# Designing a nanobody against ribosomal protein bS20

The target is small ribosomal subunit protein bS20 from Thermodesulfobacteriota.

Target sequence: MAYHKSALKRARQSKERRMRNMSSKSMAKTAVKAVVAAVEENKAPEAGEALKKAVSVLQKIAGKKVIHRKKASRKISRLTRRVNKLDSAKAAPAA

Starting nanobody, numbered sequentially along the chain: QVQLQESGGGLVQAGGSLRLSCAASGNDLEYTSTGWYRQAPGKEREFVAAIRFLEPPDYADSVKGRFTISRDNAKNTVYLQMNSLKPEDTAVYYCASSGGAYWGQGTQVTVSS

All structures and binding outcomes here are computed predictions, not measurements.

## 1. D58P+G99R

Q: Is the D58P+G99R mutant predicted to bind more weakly or more strongly than the starting design, our first reference?

A: More weakly, the prediction says. Binder D58 (CDR2) only grazes target K90, and G99 (CDR3) grazes target A44 and D87. The mutant has no reliable pose, and such faint contacts do not explain why.

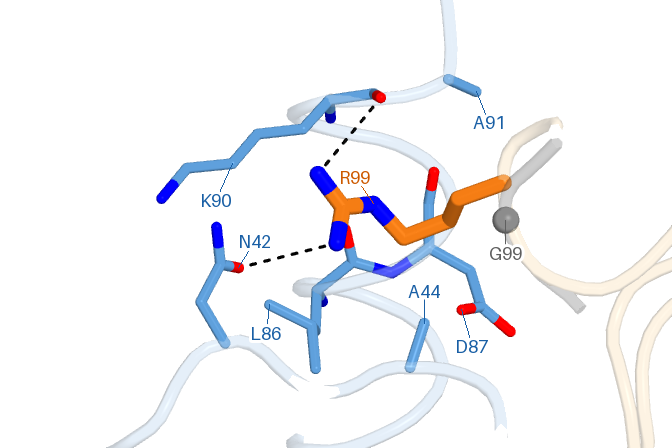
G99R near target A44, D87 and K90, with the old side chain gray, the new one orange and target residues blue. Here and below, any dashes link polar atoms that lie close in one sampled model; the description keeps to bonds found in a majority of the models.

## 2. G100W+A101Y

Q: Is predicted binding worse or better with G100W+A101Y?

A: Better, and this becomes the reference. In CDR3, G100 has no steady contact, whereas W100 rests against target D87 and K90 and hydrogen-bonds to the D87 backbone. Y101 keeps alanine's contact with target P45. Binder R52 gains a salt bridge to D87, while binder D28 stops packing against target K52. The added aromatic surface probably helps, though neither swap is tested alone.

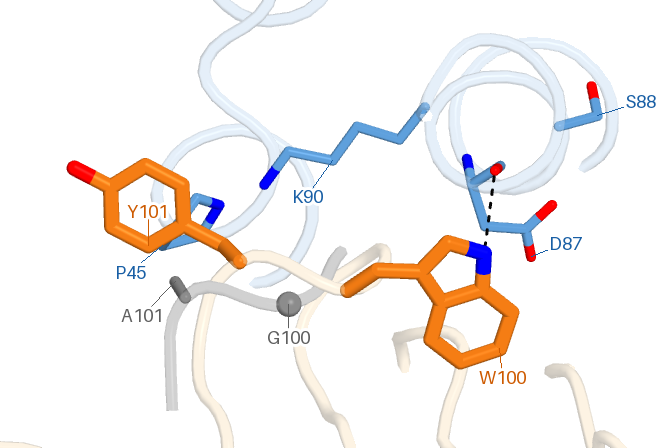
G100W+A101Y with target P45, D87, S88 and K90.

## 3. R52I+Y102F

Q: Could you say whether R52I+Y102F is a favourable change?

A: It is predicted to be very unfavourable. Binder R52 (CDR2) lies against target N84 and pairs with D87, while Y102 (CDR3) touches target P45. No dependable pose remains. Isoleucine cannot form a salt bridge, which may matter, but Y102 also loses its hydroxyl.

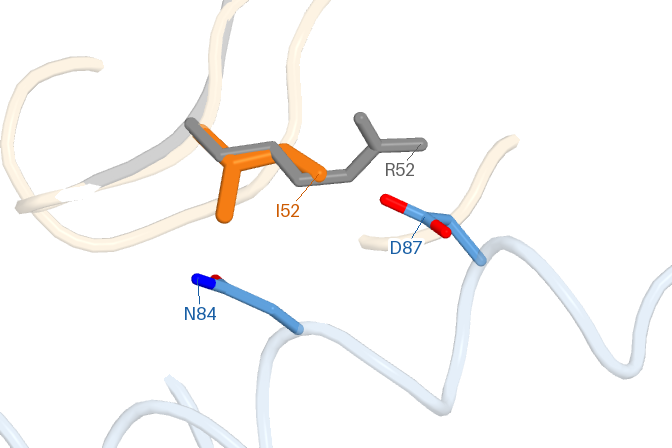
R52I laid onto the earlier design's pose, beside target N84 and D87.

## 4. F53H+S98Y

Q: Is the F53H+S98Y mutant predicted to bind more strongly?

A: No, far more weakly. Binder F53 (CDR2) covers target V55 and T80, with a backbone hydrogen bond to N84, and S98 (CDR3) sits against target P45. The mutant's placement is uncertain. Histidine may be too polar for the first spot, or tyrosine too bulky for the second.

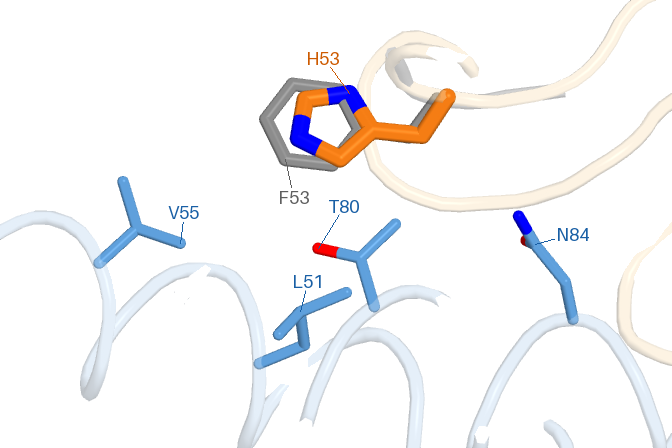
F53H with target L51, V55, T80 and N84.

## 5. F53Y

Q: Does F53Y help or hurt?

A: Neither: predicted binding is about the same, so the reference stays. Tyrosine keeps the contacts with target V55, T80 and N84, and binder D28 again packs against target K52. The extra hydroxyl seems tolerated but finds no partner.

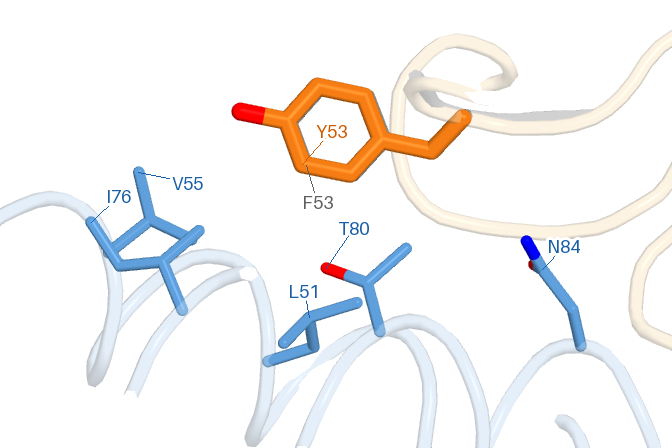
F53Y with target V55, I76, T80 and N84.

## 6. E55L

Q: Would replacing the reference with the E55L mutant improve our hit?

A: No, it is a large predicted setback. Binder E55 (CDR2) touches and hydrogen-bonds to target N84. Leucine's side chain cannot make that bond, and the model finds no convincing pose, suggesting that this spot needs a polar partner.

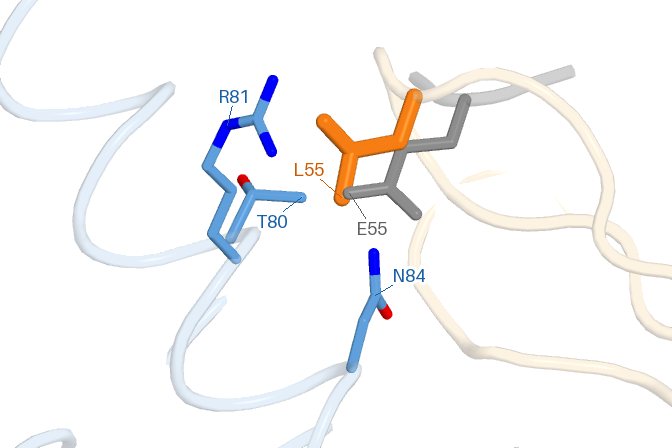
E55L with target T80, R81 and N84.

## 7. T32H

Q: Is the T32H mutant expected to bind more weakly or more strongly than the reference?

A: More strongly, by prediction, so it takes over as the reference. T32 (CDR1) makes no lasting contact, but histidine reaches target P45, G48 and E49 and hydrogen-bonds to E49. Its flat ring probably fits the helix surface that glycine leaves open. Binder D28 regains its packing on target K52, while W100 loses target K90.

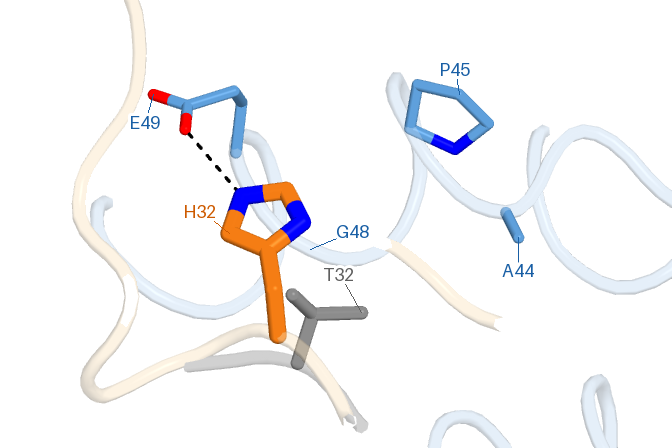
T32H with target P45, G48 and E49.

## 8. D28W+H32T

Q: Is modelled binding worse or better with D28W+H32T?

A: Much worse. In CDR1, D28 forms a salt bridge with target K52, whereas tryptophan merely brushes target E49. Returning to T32 also gives up the histidine's contacts. Both losses plausibly contribute.

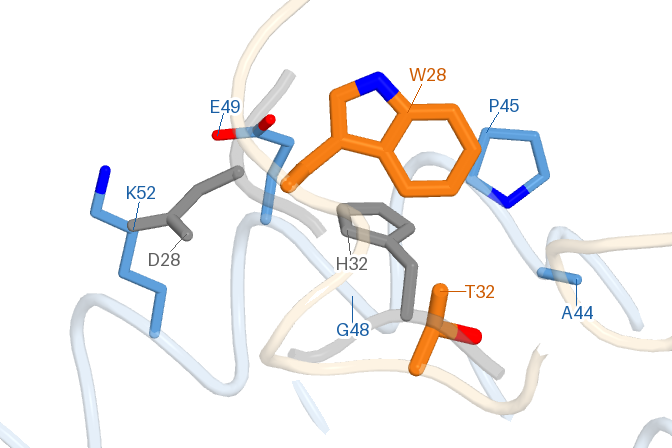
D28W+H32T with target P45, G48, E49 and K52.

## 9. S98P

Q: Is S98P a favourable change?

A: No, the prediction is strongly unfavourable. Proline still touches target P45, but binder Y102 loses that residue, D28 stops packing against target K52, and R52 loses its salt bridge to target D87. Proline's rigid backbone may distort CDR3 and unsettle the wider fit.

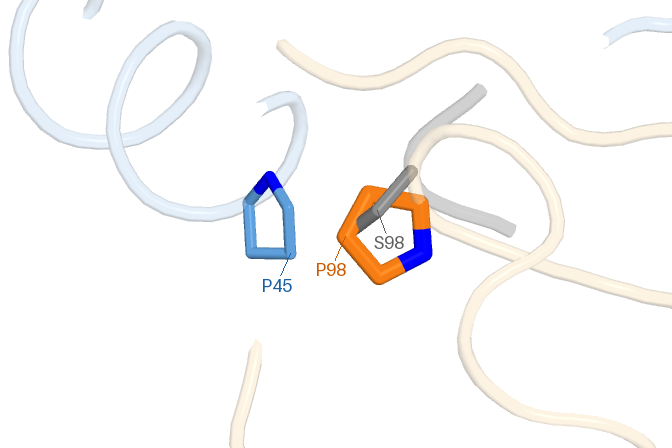
S98P beside target P45.

## 10. S33T+G99D

Q: Is the S33T+G99D mutant predicted to bind more strongly?

A: No, more weakly. Binder S33 (CDR1) touches and hydrogen-bonds to target D87, while threonine only skims target N84. D99 settles against target A44, firming up a faint glycine contact. The lost bond, or the new negative charge near D87, may outweigh that gain.

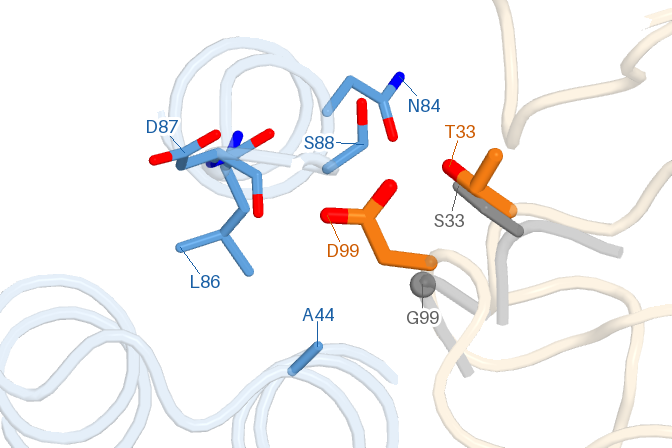
S33T+G99D with target A44, N84, D87 and S88.

## 11. E30R+S33R

Q: Does E30R+S33R help or hurt?

A: It helps in the model, giving a new reference. R33 trades serine's bond to target D87 for hydrogen bonds to the backbone of N84 and L86, at a helix end where carbonyls suit arginine. Binder G99 gains a backbone-to-backbone bond with target S88, and Y101 now touches S88 too. Binder R52 loses its salt bridge, and E55 and W100 lose packing. Position 30 (CDR1) has no steady contact either way, so R33 is the likelier contributor, though it is not isolated.

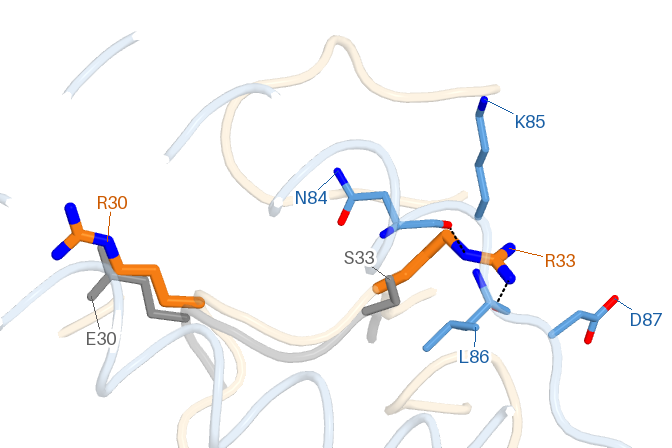
E30R+S33R with target N84, K85, L86 and D87.

## 12. Y101W+Y102R

Q: Would moving to Y101W+Y102R improve our hit?

A: No, the model shows a major setback. Both tyrosines lie against target P45, and Y101 also meets S88. W101 only grazes target A91 and A92, and R102 finds no steady partner. Binder R33 loses both backbone bonds, which new packing by N27 and E55 apparently cannot offset.

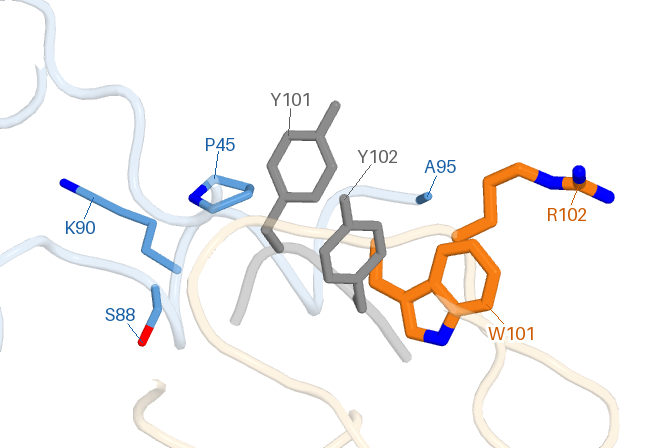
Y101W+Y102R with target P45, S88, K90 and A95.

## 13. S98L

Q: Would the S98L mutant be predicted to bind more weakly or more strongly than the reference?

A: Far more weakly, most likely. Serine fits against target P45, but with leucine no trustworthy pose emerges. Although leucine often pairs well with proline, there may be too little room here.

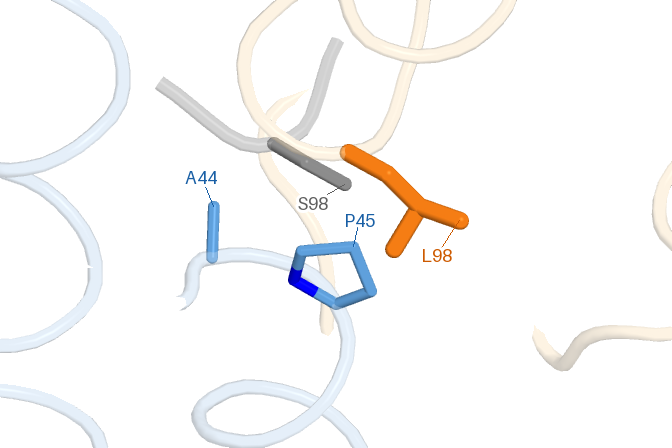
S98L with target A44 and P45.

## 14. R52G+S98K

Q: Is predicted binding worse or better with R52G+S98K?

A: Far worse, with no settled pose. Glycine removes the side chain that rests on target N84, and lysine puts a long, charged one where serine meets target P45. Crowding at 98 would fit the earlier mutants, but either swap could be responsible.

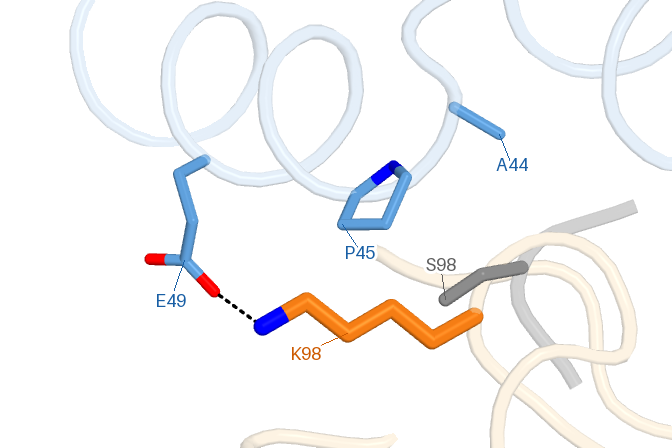
S98K with target A44, P45 and E49.

## 15. R33I+Y102F

Q: Would you call R33I+Y102F a favourable change?

A: No, it is computed to be unfavourable. Isoleucine cannot make arginine's bonds to the backbone of target N84 and L86, and hardly reaches N84. F102 still packs against target P45, and binder E55 regains packing on N84. The contacts therefore point toward position 33.

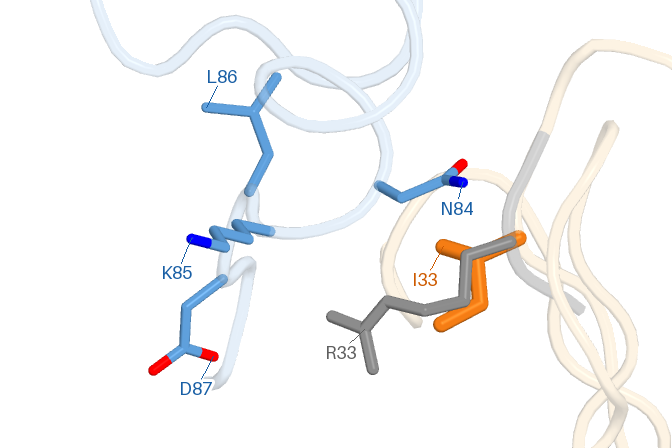
R33I with target N84, K85, L86 and D87.

## 16. H32S

Q: Is the H32S mutant predicted to bind more strongly?

A: No, much more weakly. Serine, like threonine, seems too short to reach target P45, G48 and E49. Binder R33 gains a salt bridge to target D87, which does not make up the loss.

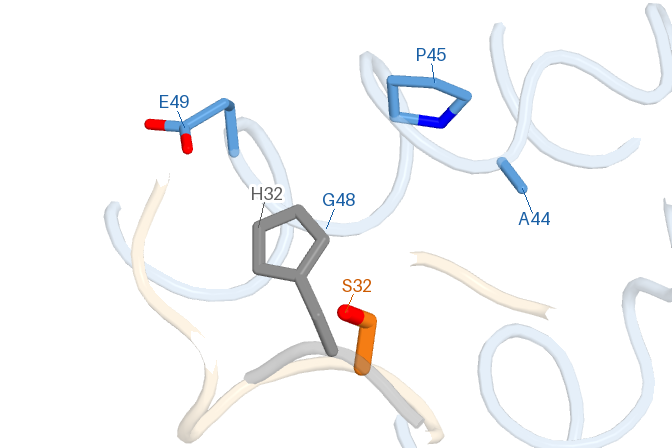
H32S with target P45, G48 and E49.

## 17. H32R

Q: Does H32R help or hurt?

A: It hurts predicted binding badly. Arginine keeps target G48, bonds to the A44 backbone and pairs with D87, but gives up P45 and E49. The pose shifts: binder R33 leaves its N84 and L86 bonds for D87, and S98 loses P45. Reach alone does not seem to replace histidine's fit.

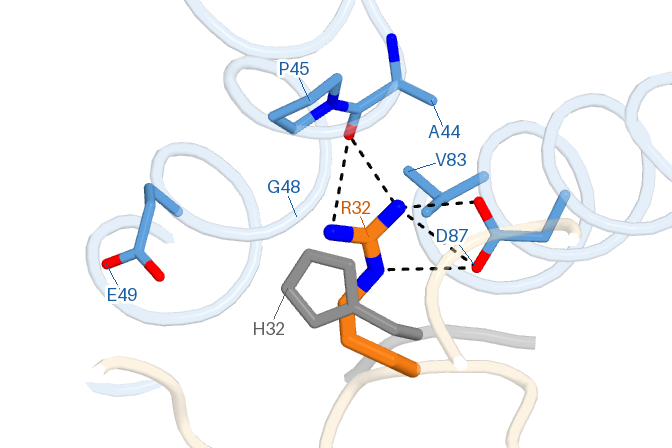
H32R with target A44, P45, G48, E49 and D87.

## 18. Y31H+H32K

Q: Would switching to Y31H+H32K improve our hit?

A: No, a large setback is expected. Binder Y31 (CDR1) covers target L51, K52 and V55, a largely nonpolar patch that may suit histidine poorly. Lysine removes the ring at 32. The mutant has no reliable pose, and the two effects cannot be separated.

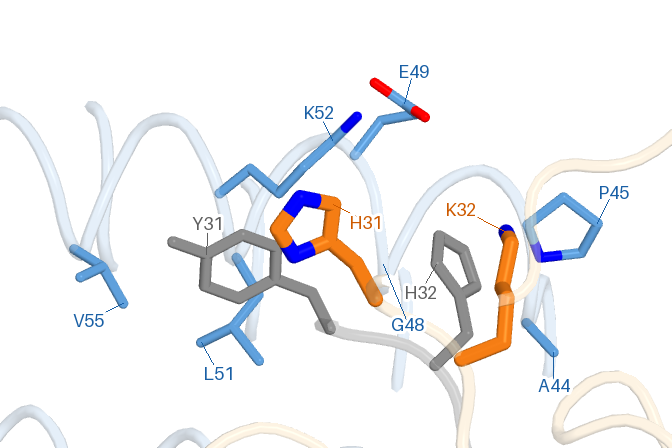
Y31H+H32K with target P45, G48, E49, L51, K52 and V55.

## 19. F53Y+E55R

Q: Is the F53Y+E55R mutant expected to bind more weakly or more strongly than the reference?

A: Much more weakly, according to the model. Y53 still covers target V55 and T80 but loses the backbone bond to N84. R55 gives up glutamate's bond to N84 and presses against target R81, bringing positive charges together. Since F53Y alone was neutral on an earlier reference, E55R is the likelier cause.

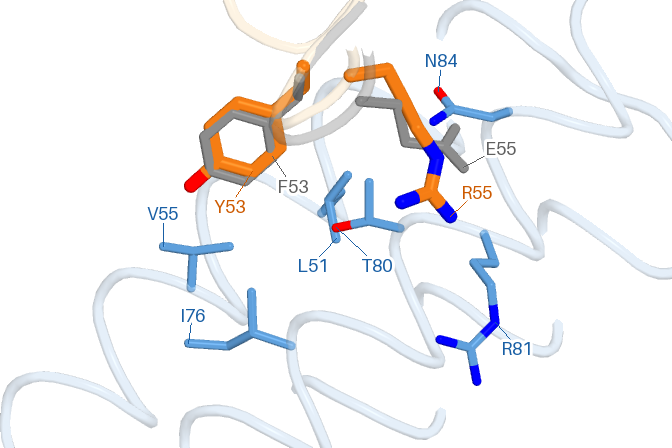
F53Y+E55R with target V55, T80, R81 and N84.

## The resulting design

The best design is mutant 11, carrying E30R+T32H+S33R+G100W+A101Y. It is predicted to bind far better than the start, with a confidently modelled interface.

Final sequence: QVQLQESGGGLVQAGGSLRLSCAASGNDLRYHRTGWYRQAPGKEREFVAAIRFLEPPDYADSVKGRFTISRDNAKNTVYLQMNSLKPEDTAVYYCASSGWYYWGQGTQVTVSS

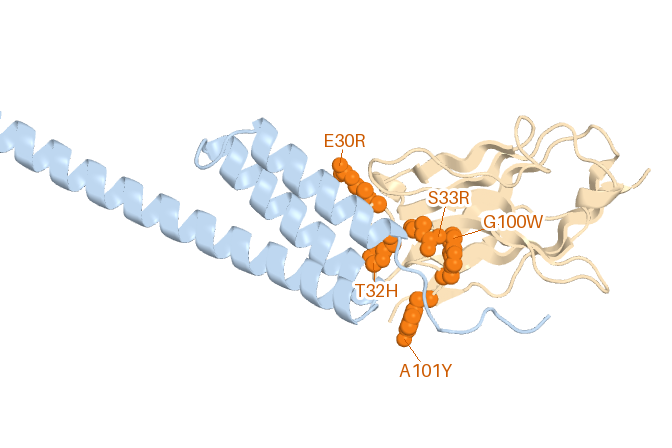
The whole final complex, with the target pale blue, the binder pale orange and side chains that differ from the start as orange spheres.

## What this target wants

Along the target helix from P45 to V55, the predictions favor rings: histidine at binder position 32 against G48 and E49, tyrosine at 31 over L51 and V55, and tyrosines at 101 and 102 against P45. They also favor keeping binder D28 paired with target K52, a small serine at 98, and an aromatic at 53 over target V55 and T80.

Around target N84 to S88, they favor polar partners: arginine at binder position 33 for the backbone, glutamate at 55 for N84, and R52 alongside. Binder G99 bonds to S88 through its backbone, while framework residues Q39, R45, Y94 and W103 meet the target's tail.

The predictions argue against bulk or proline at binder position 98, short side chains or long basic ones at 32, and leucine at 55. A positive charge facing target R81 also looks best avoided, though that evidence comes from a double mutant.